The target is a bacterial ChrR-like cupin domain-containing protein.

Target sequence: MLSSSTLTDTREHSILNDGSKIVRCDLVPWTRLSAPGLEGISYKILNFDEDRGYMVLVNTFAPKARFAPHKHLAQVEVFMLEGSFFYDNGKVFANDYMAEAGGVTHAPATDEGALMLTILHGPLQILNEEGNVAATVGIDEMYELARANNAVAHLRRKYHRATSSPT

Starting minibinder: MTKAELKKMLQEQADLYFGELKDTPEARETKQRVLAKIEALAANPKSTPAGYAAAFIYLIQEVVRVRRNR

Predicted starting complex, target first:
């Protein structure tokens, strides 16, 4: 008979013997974006799949945060944990689920602050002041920012671990 | 923030991220191209916060590219 009392309560990230992963989110440092147009936006990478191209995040937006205009190349799924988050055509509140359509350009914002679970099924494109694509953000870019912040101890890169770089 | 402060902030980010790379001619040349882009952005009177956000992401993309030995 399965019983919770026979399990050790660990506060560590773990990989179970069937390959399932447990991430202790409170052990992952927040990675703060510190560029204009991205102020007040922070994230934790919980997981990603480099072969399928998706990434799972927890995001927080400080009160009055505004996200620079960007376009998602594939669907983004959001589950709102706290606060609210709005677009030019709609608003989502705590306990709401949203599937953001792929190919949509938006610049979402919050007044009161927001905390959410986010699943990106593909990269996003940052737009410049002319409205043209200036950069593409995917797993590589998000990982590098988190790595520099010592926030990737629970993650393993499939393609980057083969590099011979000592740094 | 003033444009001078934004430029300084992006230059500090470039120093931080490129400073972690192996010191190679490619890394040095790439850093200089990124710094030149930051200078051009700061000199443009029409630049916007979105332009600075894009420059930051460009900086990160170039660091990732150089780390992969491309």
């Amino acid at each position: 008979m399965l019983s919770s009392s026979t399990l050790t309560d660990t506060r560590e990230h773990s990989i179970l013997n069937d390959g399932s992963k447990i991430v202790r989110c409170d052990l992952v440092p927040w990675t703060r974006l510190s560029a204009p147009g991205l102020e007040g936006i922070s994230y934790k990478i919980l997981n990603f799949d480099e072969d399928r191209g998706y990434m799972v995040l927890v995001n927080t937006f400080a009160p009055k945060a505004r996200f620079a205009p960007h376009k998602h190349l594939a669907q983004v799924e959001v589950f709102m944990l706290e606060g609210s988050f709005f677009y030019d055509n709609g608003k989502v509140f705590a306990n709401d689920y949203m599937a953001e359509a792929g190919g949509v350009t938006h610049a979402p914002a919050t007044d009161e602050g927001a905390l959410m679970l986010t699943i990106l099924h593909g990269p996003l494109q940052i737009l410049n002041e002319e409205g043209n694509v200036a950069a593409t953000v995917g797993i590589d870019e998000m990982y590098e920012l988190a790595r520099a912040n010592n926030a990737v101890a629970h993650l393993r890169r499939k393609y980057h671990r083969a590099t011979s770089s000592p740094t | 923030m003033t444009k001078a402060e934004l430029k300084k902030m992006l230059q500090e980010q470039a120093d931080l991220y490129f400073g972690e790379l192996k010191d190679t001619p490619e890394a040095r040349e790439t850093k200089q191209r990124v710094l030149a882009k930051i200078e051009a952005l700061a000199a443009n009177p029409k630049s916007t916060p979105a332009g600075y956000a894009a420059a930051f992401i460009y900086l990160i993309q170039e660091v990732v590219r150089v780390r992969r030995n491309r």

Every structure and every effect on binding described here is a computer prediction, not a measurement.

What happens when the binder takes the mutation Tyr17Asn, in helix 1?

Prediction: The variant underperforms the starting design in silico, so the start remains the current lead. Tyr17 rests against the target's Leu145 and Ala148. Asparagine is shorter and more polar, and probably cannot cover this nonpolar patch, though the variant cannot be placed on the target reliably enough to tell.

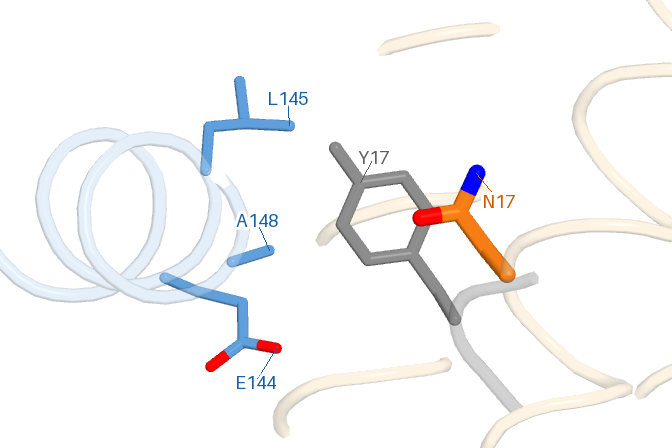
Tyr17Asn beside target Glu144, Leu145 and Ala148, with the old side chain gray, the new one orange and target residues blue. Only one of the repeated predictions is pictured each time, with dashes for its possible hydrogen bonds; the text goes by what most predictions agree on, which may be fewer bonds.

How about Thr48Asn, in the loop before helix 3, together with Ala50Arg in that helix?

Prediction: This pair underperforms the current lead in silico. Thr48 lies against target Glu129, while Ala50 only grazes target Pro69 and Leu127. With no dependable model of the new complex, neither the altered loop residue nor the long, charged arginine can be singled out.

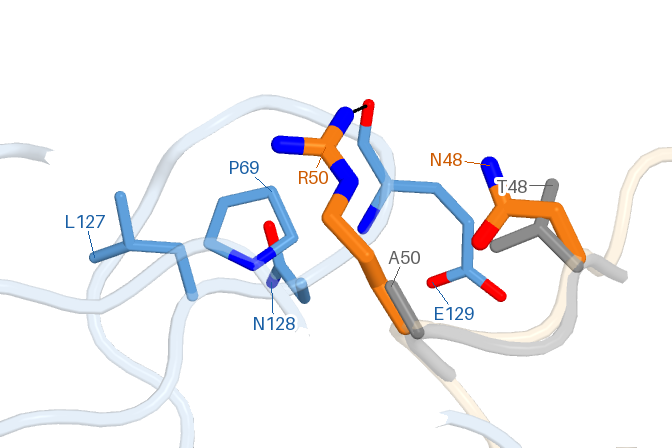
Thr48Asn and Ala50Arg near target Pro69, Leu127, Asn128 and Glu129.

What do Ala54Trp and Val64Thr, both in helix 3, do together?

Prediction: In silico, they underperform the current lead. Ala54 sits just within reach of the target's Ile126 and Ala134, and Val64 leans on its Asp140 and Glu144. Tryptophan may be too bulky, or threonine's hydroxyl may be a poor substitute for a methyl group. The variant's placement is uncertain, and either mutation could be responsible.

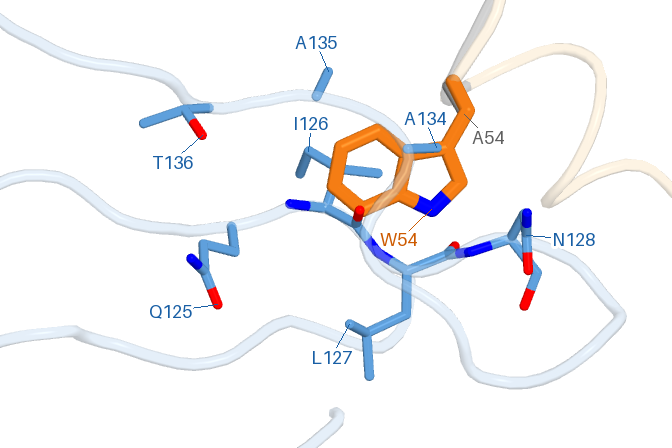
Ala54Trp laid onto the earlier design's pose, among target Ile126, Asn128 and Ala134.

What follows from Ile60Thr, midway along helix 3?

Prediction: Threonine underperforms isoleucine in silico. Ile60 fits against Glu141, Glu144 and Leu145 on a target helix. Even glutamates offer nonpolar surface, through the carbons between backbone and charge. No reliable arrangement emerges for the variant, but a smaller, more polar side chain would plausibly fill this space less well.

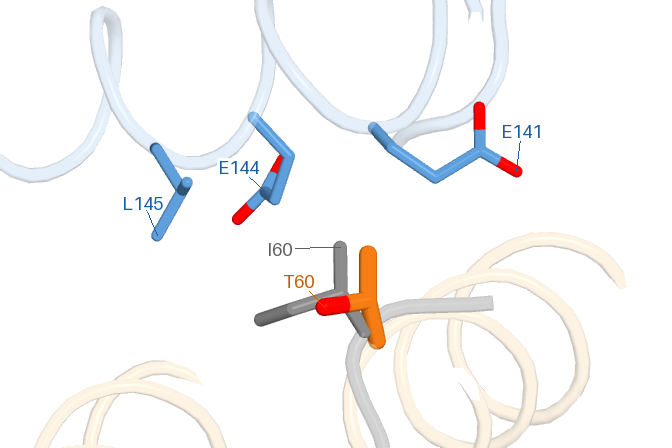
Ile60Thr with target Glu141, Glu144 and Leu145.

One helical turn earlier, what does Phe56Ile do?

Prediction: It underperforms the current lead in silico. The Phe56 ring spans Ala35 in a target loop and Leu145 in a target helix. Isoleucine is also hydrophobic, so the loss suggests that reach and shape matter here. Its own contacts cannot be modelled with confidence.

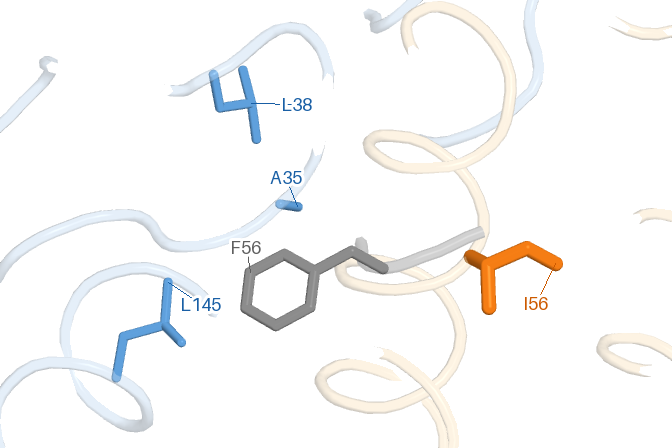
Phe56Ile superimposed on the earlier design's pose, with target Ala35, Leu38 and Leu145.

How does the binder respond to Glu20Gly in helix 1 plus Tyr52Phe in helix 3?

Prediction: The variant roughly matches the current lead in silico and is not carried forward. Glu20 forms a salt bridge with target Arg147 but also sits near the negative charge of target Glu144. Glycine makes no lasting contact, so an attraction and a repulsion disappear together and may cancel. Phe52 touches target Pro36 as tyrosine does. Elsewhere, binder Gln61 gains a hydrogen bond to target Glu141, and binder Val64 loses touch with target Asp140.

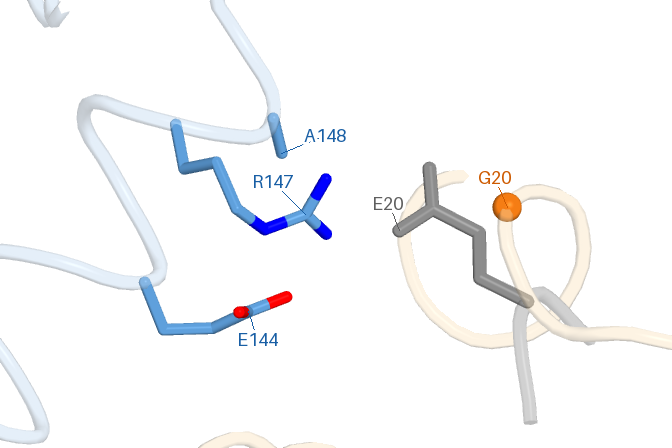
Glu20Gly near target Glu144, Arg147 and Ala148.

What would you expect from Val64Glu, in helix 3?

Prediction: The mutation underperforms in silico. Valine sits against the target's Asp140 and Glu144, so a glutamate would bring negative charge between two acids. Repulsion is a reasonable guess, although the variant has no trustworthy bound structure. Loss of valine's nonpolar packing could also contribute, and would fit the earlier variant containing Val64Thr.

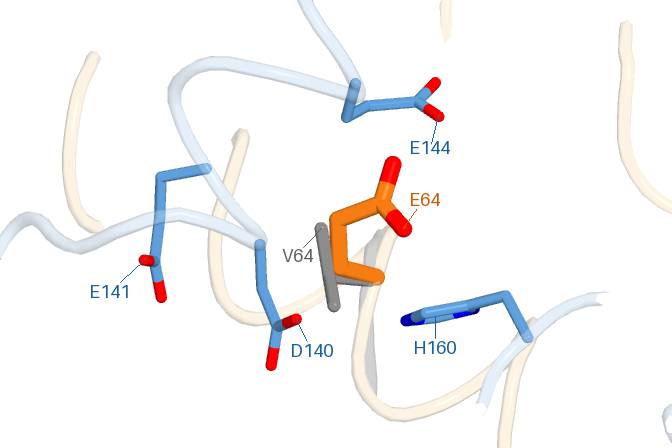
Val64Glu overlaid on the earlier design's pose, with target Asp140, Glu141 and Glu144.

And Ala50Tyr, near the start of helix 3?

Prediction: This variant outperforms the starting design in silico and becomes the current lead. Where alanine only brushes the target's Pro69 and Leu127, tyrosine lies against its Gly37, Ala68 and Pro69. Glycine, alanine and proline offer compact, uncharged surfaces that suit a flat ring, so the gain likely comes from covering loops that alanine can hardly reach.

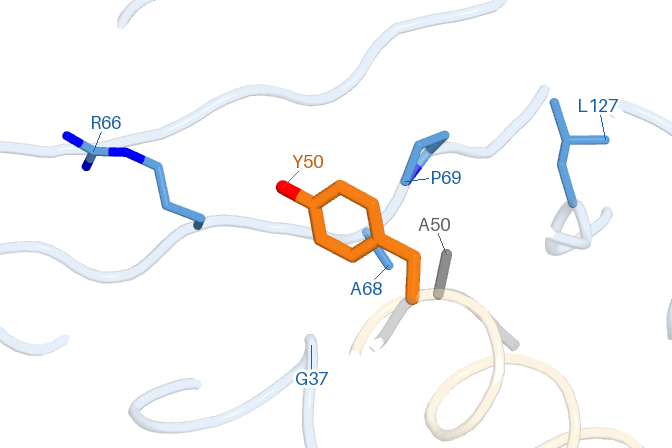
Ala50Tyr among target Gly37, Ala68, Pro69 and Leu127.

With Tyr50 in place, what does Tyr52Phe do by itself?

Prediction: It underperforms the current lead in silico. Either ring rests on target Pro36, and binder Ile60 even gains a contact with target Glu144, so the contacts do not explain the loss. The earlier tie involving Tyr52Phe has Gly20 and Ala50 alongside it, a reminder that a result need not transfer between backgrounds.

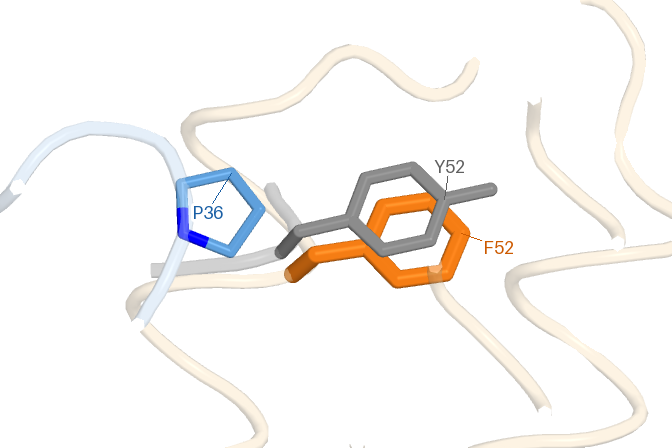
Tyr52Phe beside target Pro36.

What comes of pairing Arg67Glu, late in helix 3, with Arg70Thr at the binder's tail?

Prediction: The pair underperforms the current lead by a wide margin in silico. Arg67 forms a salt bridge with target Glu144 and touches target Arg161, though it also lies near the like charge of target Arg147. Arg70 has only glancing contact with target Thr163. Reversing the charge at position 67 could turn the bridge into a repulsion, but the new complex is poorly defined and that mutation is not tested alone.

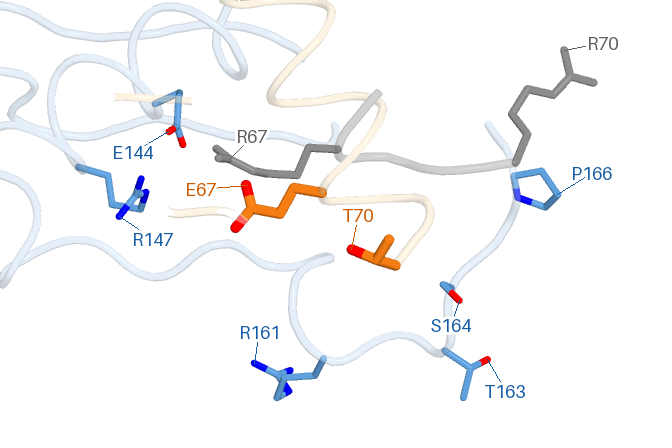
Arg67Glu and Arg70Thr with target Glu144, Arg147, Arg161 and Thr163.

Next door in helix 3, how does Arg68Met fare?

Prediction: Methionine underperforms arginine in silico. The salt bridge from Arg68 to target Asp140 gives way to simple packing, and binder Arg70 pairs with Asp140 instead. A nonpolar side chain may be a poor neighbor for this carboxylate, shielding it from water without offering a charge in return.

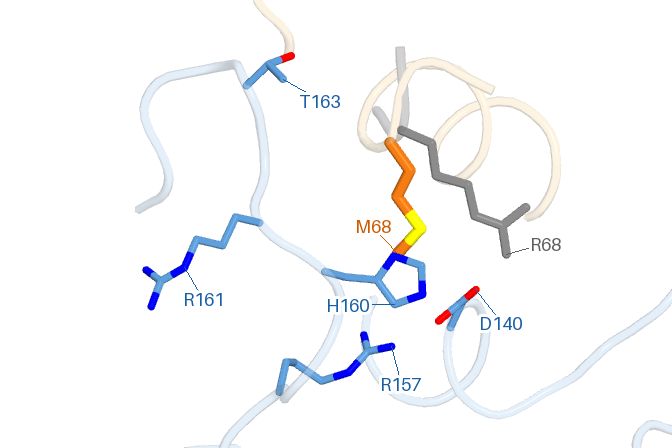
Arg68Met near target Asp140, His160 and Arg161.

What if helix 1 takes both Leu6Ser and Met9Trp?

Prediction: In silico the variant far outperforms the current lead and replaces it, so both mutations join Tyr50. Beforehand, Leu6 and Met9 each rest on target Pro36. Afterward, Ser6 hardly reaches it, but Trp9 spreads across target Ser34, Ala35 and Pro36, and binder Met1 also settles on the proline. Aromatic rings pack well against proline, which makes tryptophan an appealing explanation, but the result belongs to the pair.

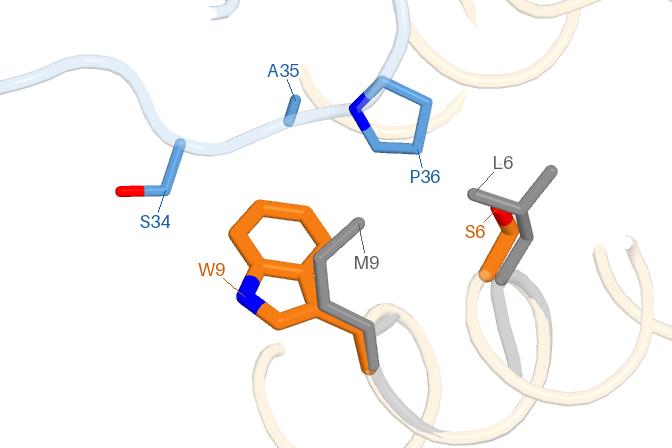
Leu6Ser and Met9Trp beside target Ser34, Ala35 and Pro36.

Back in helix 3, what is the effect of Gln61Arg?

Prediction: The variant heavily underperforms the current lead in silico. Gln61 touches target Ala135 and hydrogen bonds to the backbone of target Thr136. Arginine keeps that bond, gives up Ala135 and adds a salt bridge to target Glu141, while binder Ala54 and Ile57 gain some packing. Farther away, however, binder Thr48 and Gly51 lose their backbone hydrogen bonds to target Glu129, and Tyr50 leaves target Gly37. The longer side chain may shift the helix at a cost greater than the bridge repays.

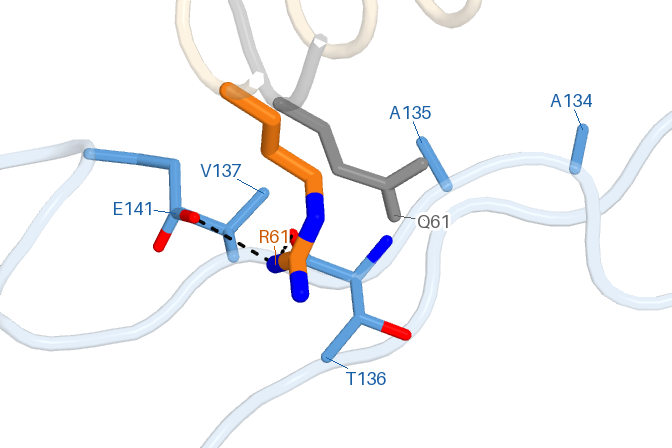
Gln61Arg with target Ala135, Thr136 and Glu141.

How does Arg68Ser, near the end of helix 3, compare?

Prediction: It runs about level with the current lead in silico, and Arg68 stays. Serine gives up the salt bridge to target Asp140 and merely skims target Arg161. The bridge therefore seems dispensable. The loss with Arg68Met may reflect methionine itself, although the two variants come from different leads.

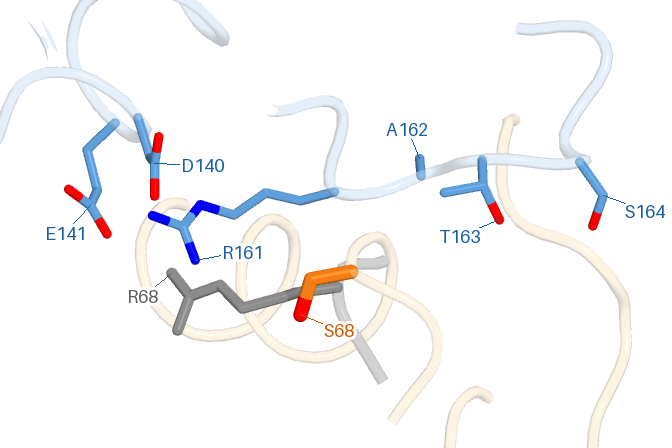
Arg68Ser near target Asp140 and Arg161.

What happens with Tyr50Asp and Ile57Ala, both in helix 3?

Prediction: Together they greatly underperform the current lead in silico. Tyr50 covers the target's Gly37, Ala68 and Pro69, and Ile57 nestles among its Leu38, Ile126 and Ala135. A short acid and a methyl group would presumably leave both patches poorly covered. The variant finds no convincing position on the target, and the share due to each mutation is unknown.

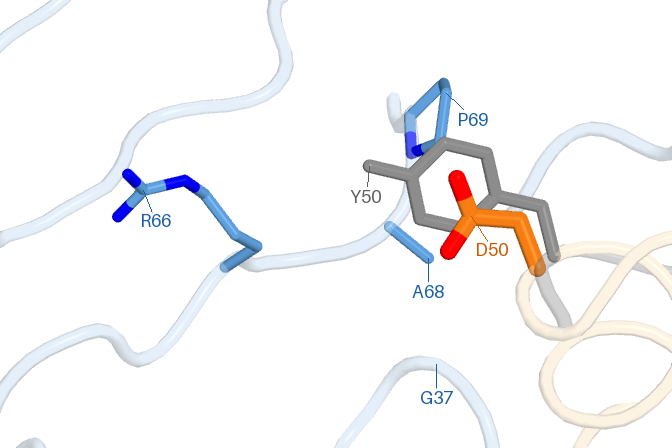
Tyr50Asp laid onto the earlier design's pose, with target Gly37, Arg66, Ala68 and Pro69.

What about Pro49Met with Ala53Val, early in helix 3?

Prediction: This combination underperforms the current lead in silico. Met49 keeps proline's contact with target Pro36 and adds target Gly37. Ala53 tucks against the target's Gly37 and Leu38, with a hydrogen bond joining its backbone to that of Pro36, whereas Val53 meets target Ile126 instead. Binder Ala54, Ile57 and Gln61 gain contacts, but the backbone bonds to target Glu129 vanish, and Tyr50 parts from Gly37. These losses echo Gln61Arg and suggest a displaced helix, which either mutation might cause.

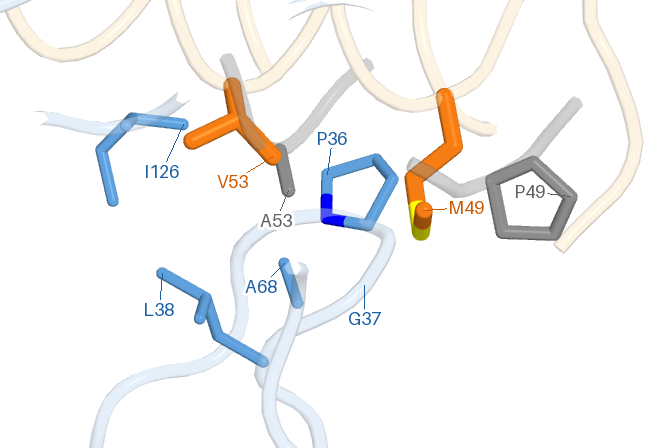
Pro49Met and Ala53Val among target Pro36, Gly37, Leu38 and Ile126.

The best design overall carries Leu6Ser, Met9Trp and Ala50Tyr. It far outperforms the start in silico, and its interface is modelled with confidence.

Final sequence: MTKAESKKWLQEQADLYFGELKDTPEARETKQRVLAKIEALAANPKSTPYGYAAAFIYLIQEVVRVRRNR

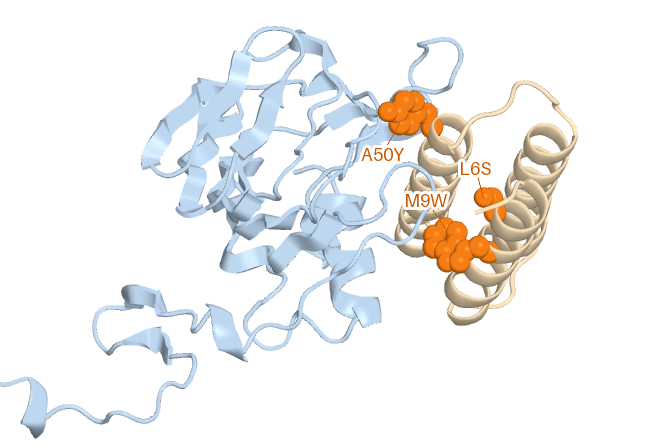
The whole final complex, with the target pale blue, the binder pale orange and side chains that differ from the start as orange spheres.

So what does this target want from a binder? The predictions favor broad aromatic side chains on its loops: Tyr50 over target Gly37, Ala68 and Pro69, and Trp9, accompanied by Ser6, along target Ser34 to Pro36. They favor keeping the binder's Tyr17, Phe56, Ile60 and Val64 as packing against the target's helical stretch from Asp140 to Ala148. On the weaker evidence of paired mutations, they also favor hydrophobic Ile57, small residues at binder positions 53 and 54, and a positive Arg67 facing target Glu144.

Binder position 68 accepts arginine or serine more readily than methionine, and position 52 is best left as tyrosine. The predictions disfavor smaller polar residues at the packing positions and acids at positions 64 and probably 67. They also disfavor new contacts, even a salt bridge, that come at the expense of the backbone hydrogen bonds from binder Thr48 and Gly51 to target Glu129.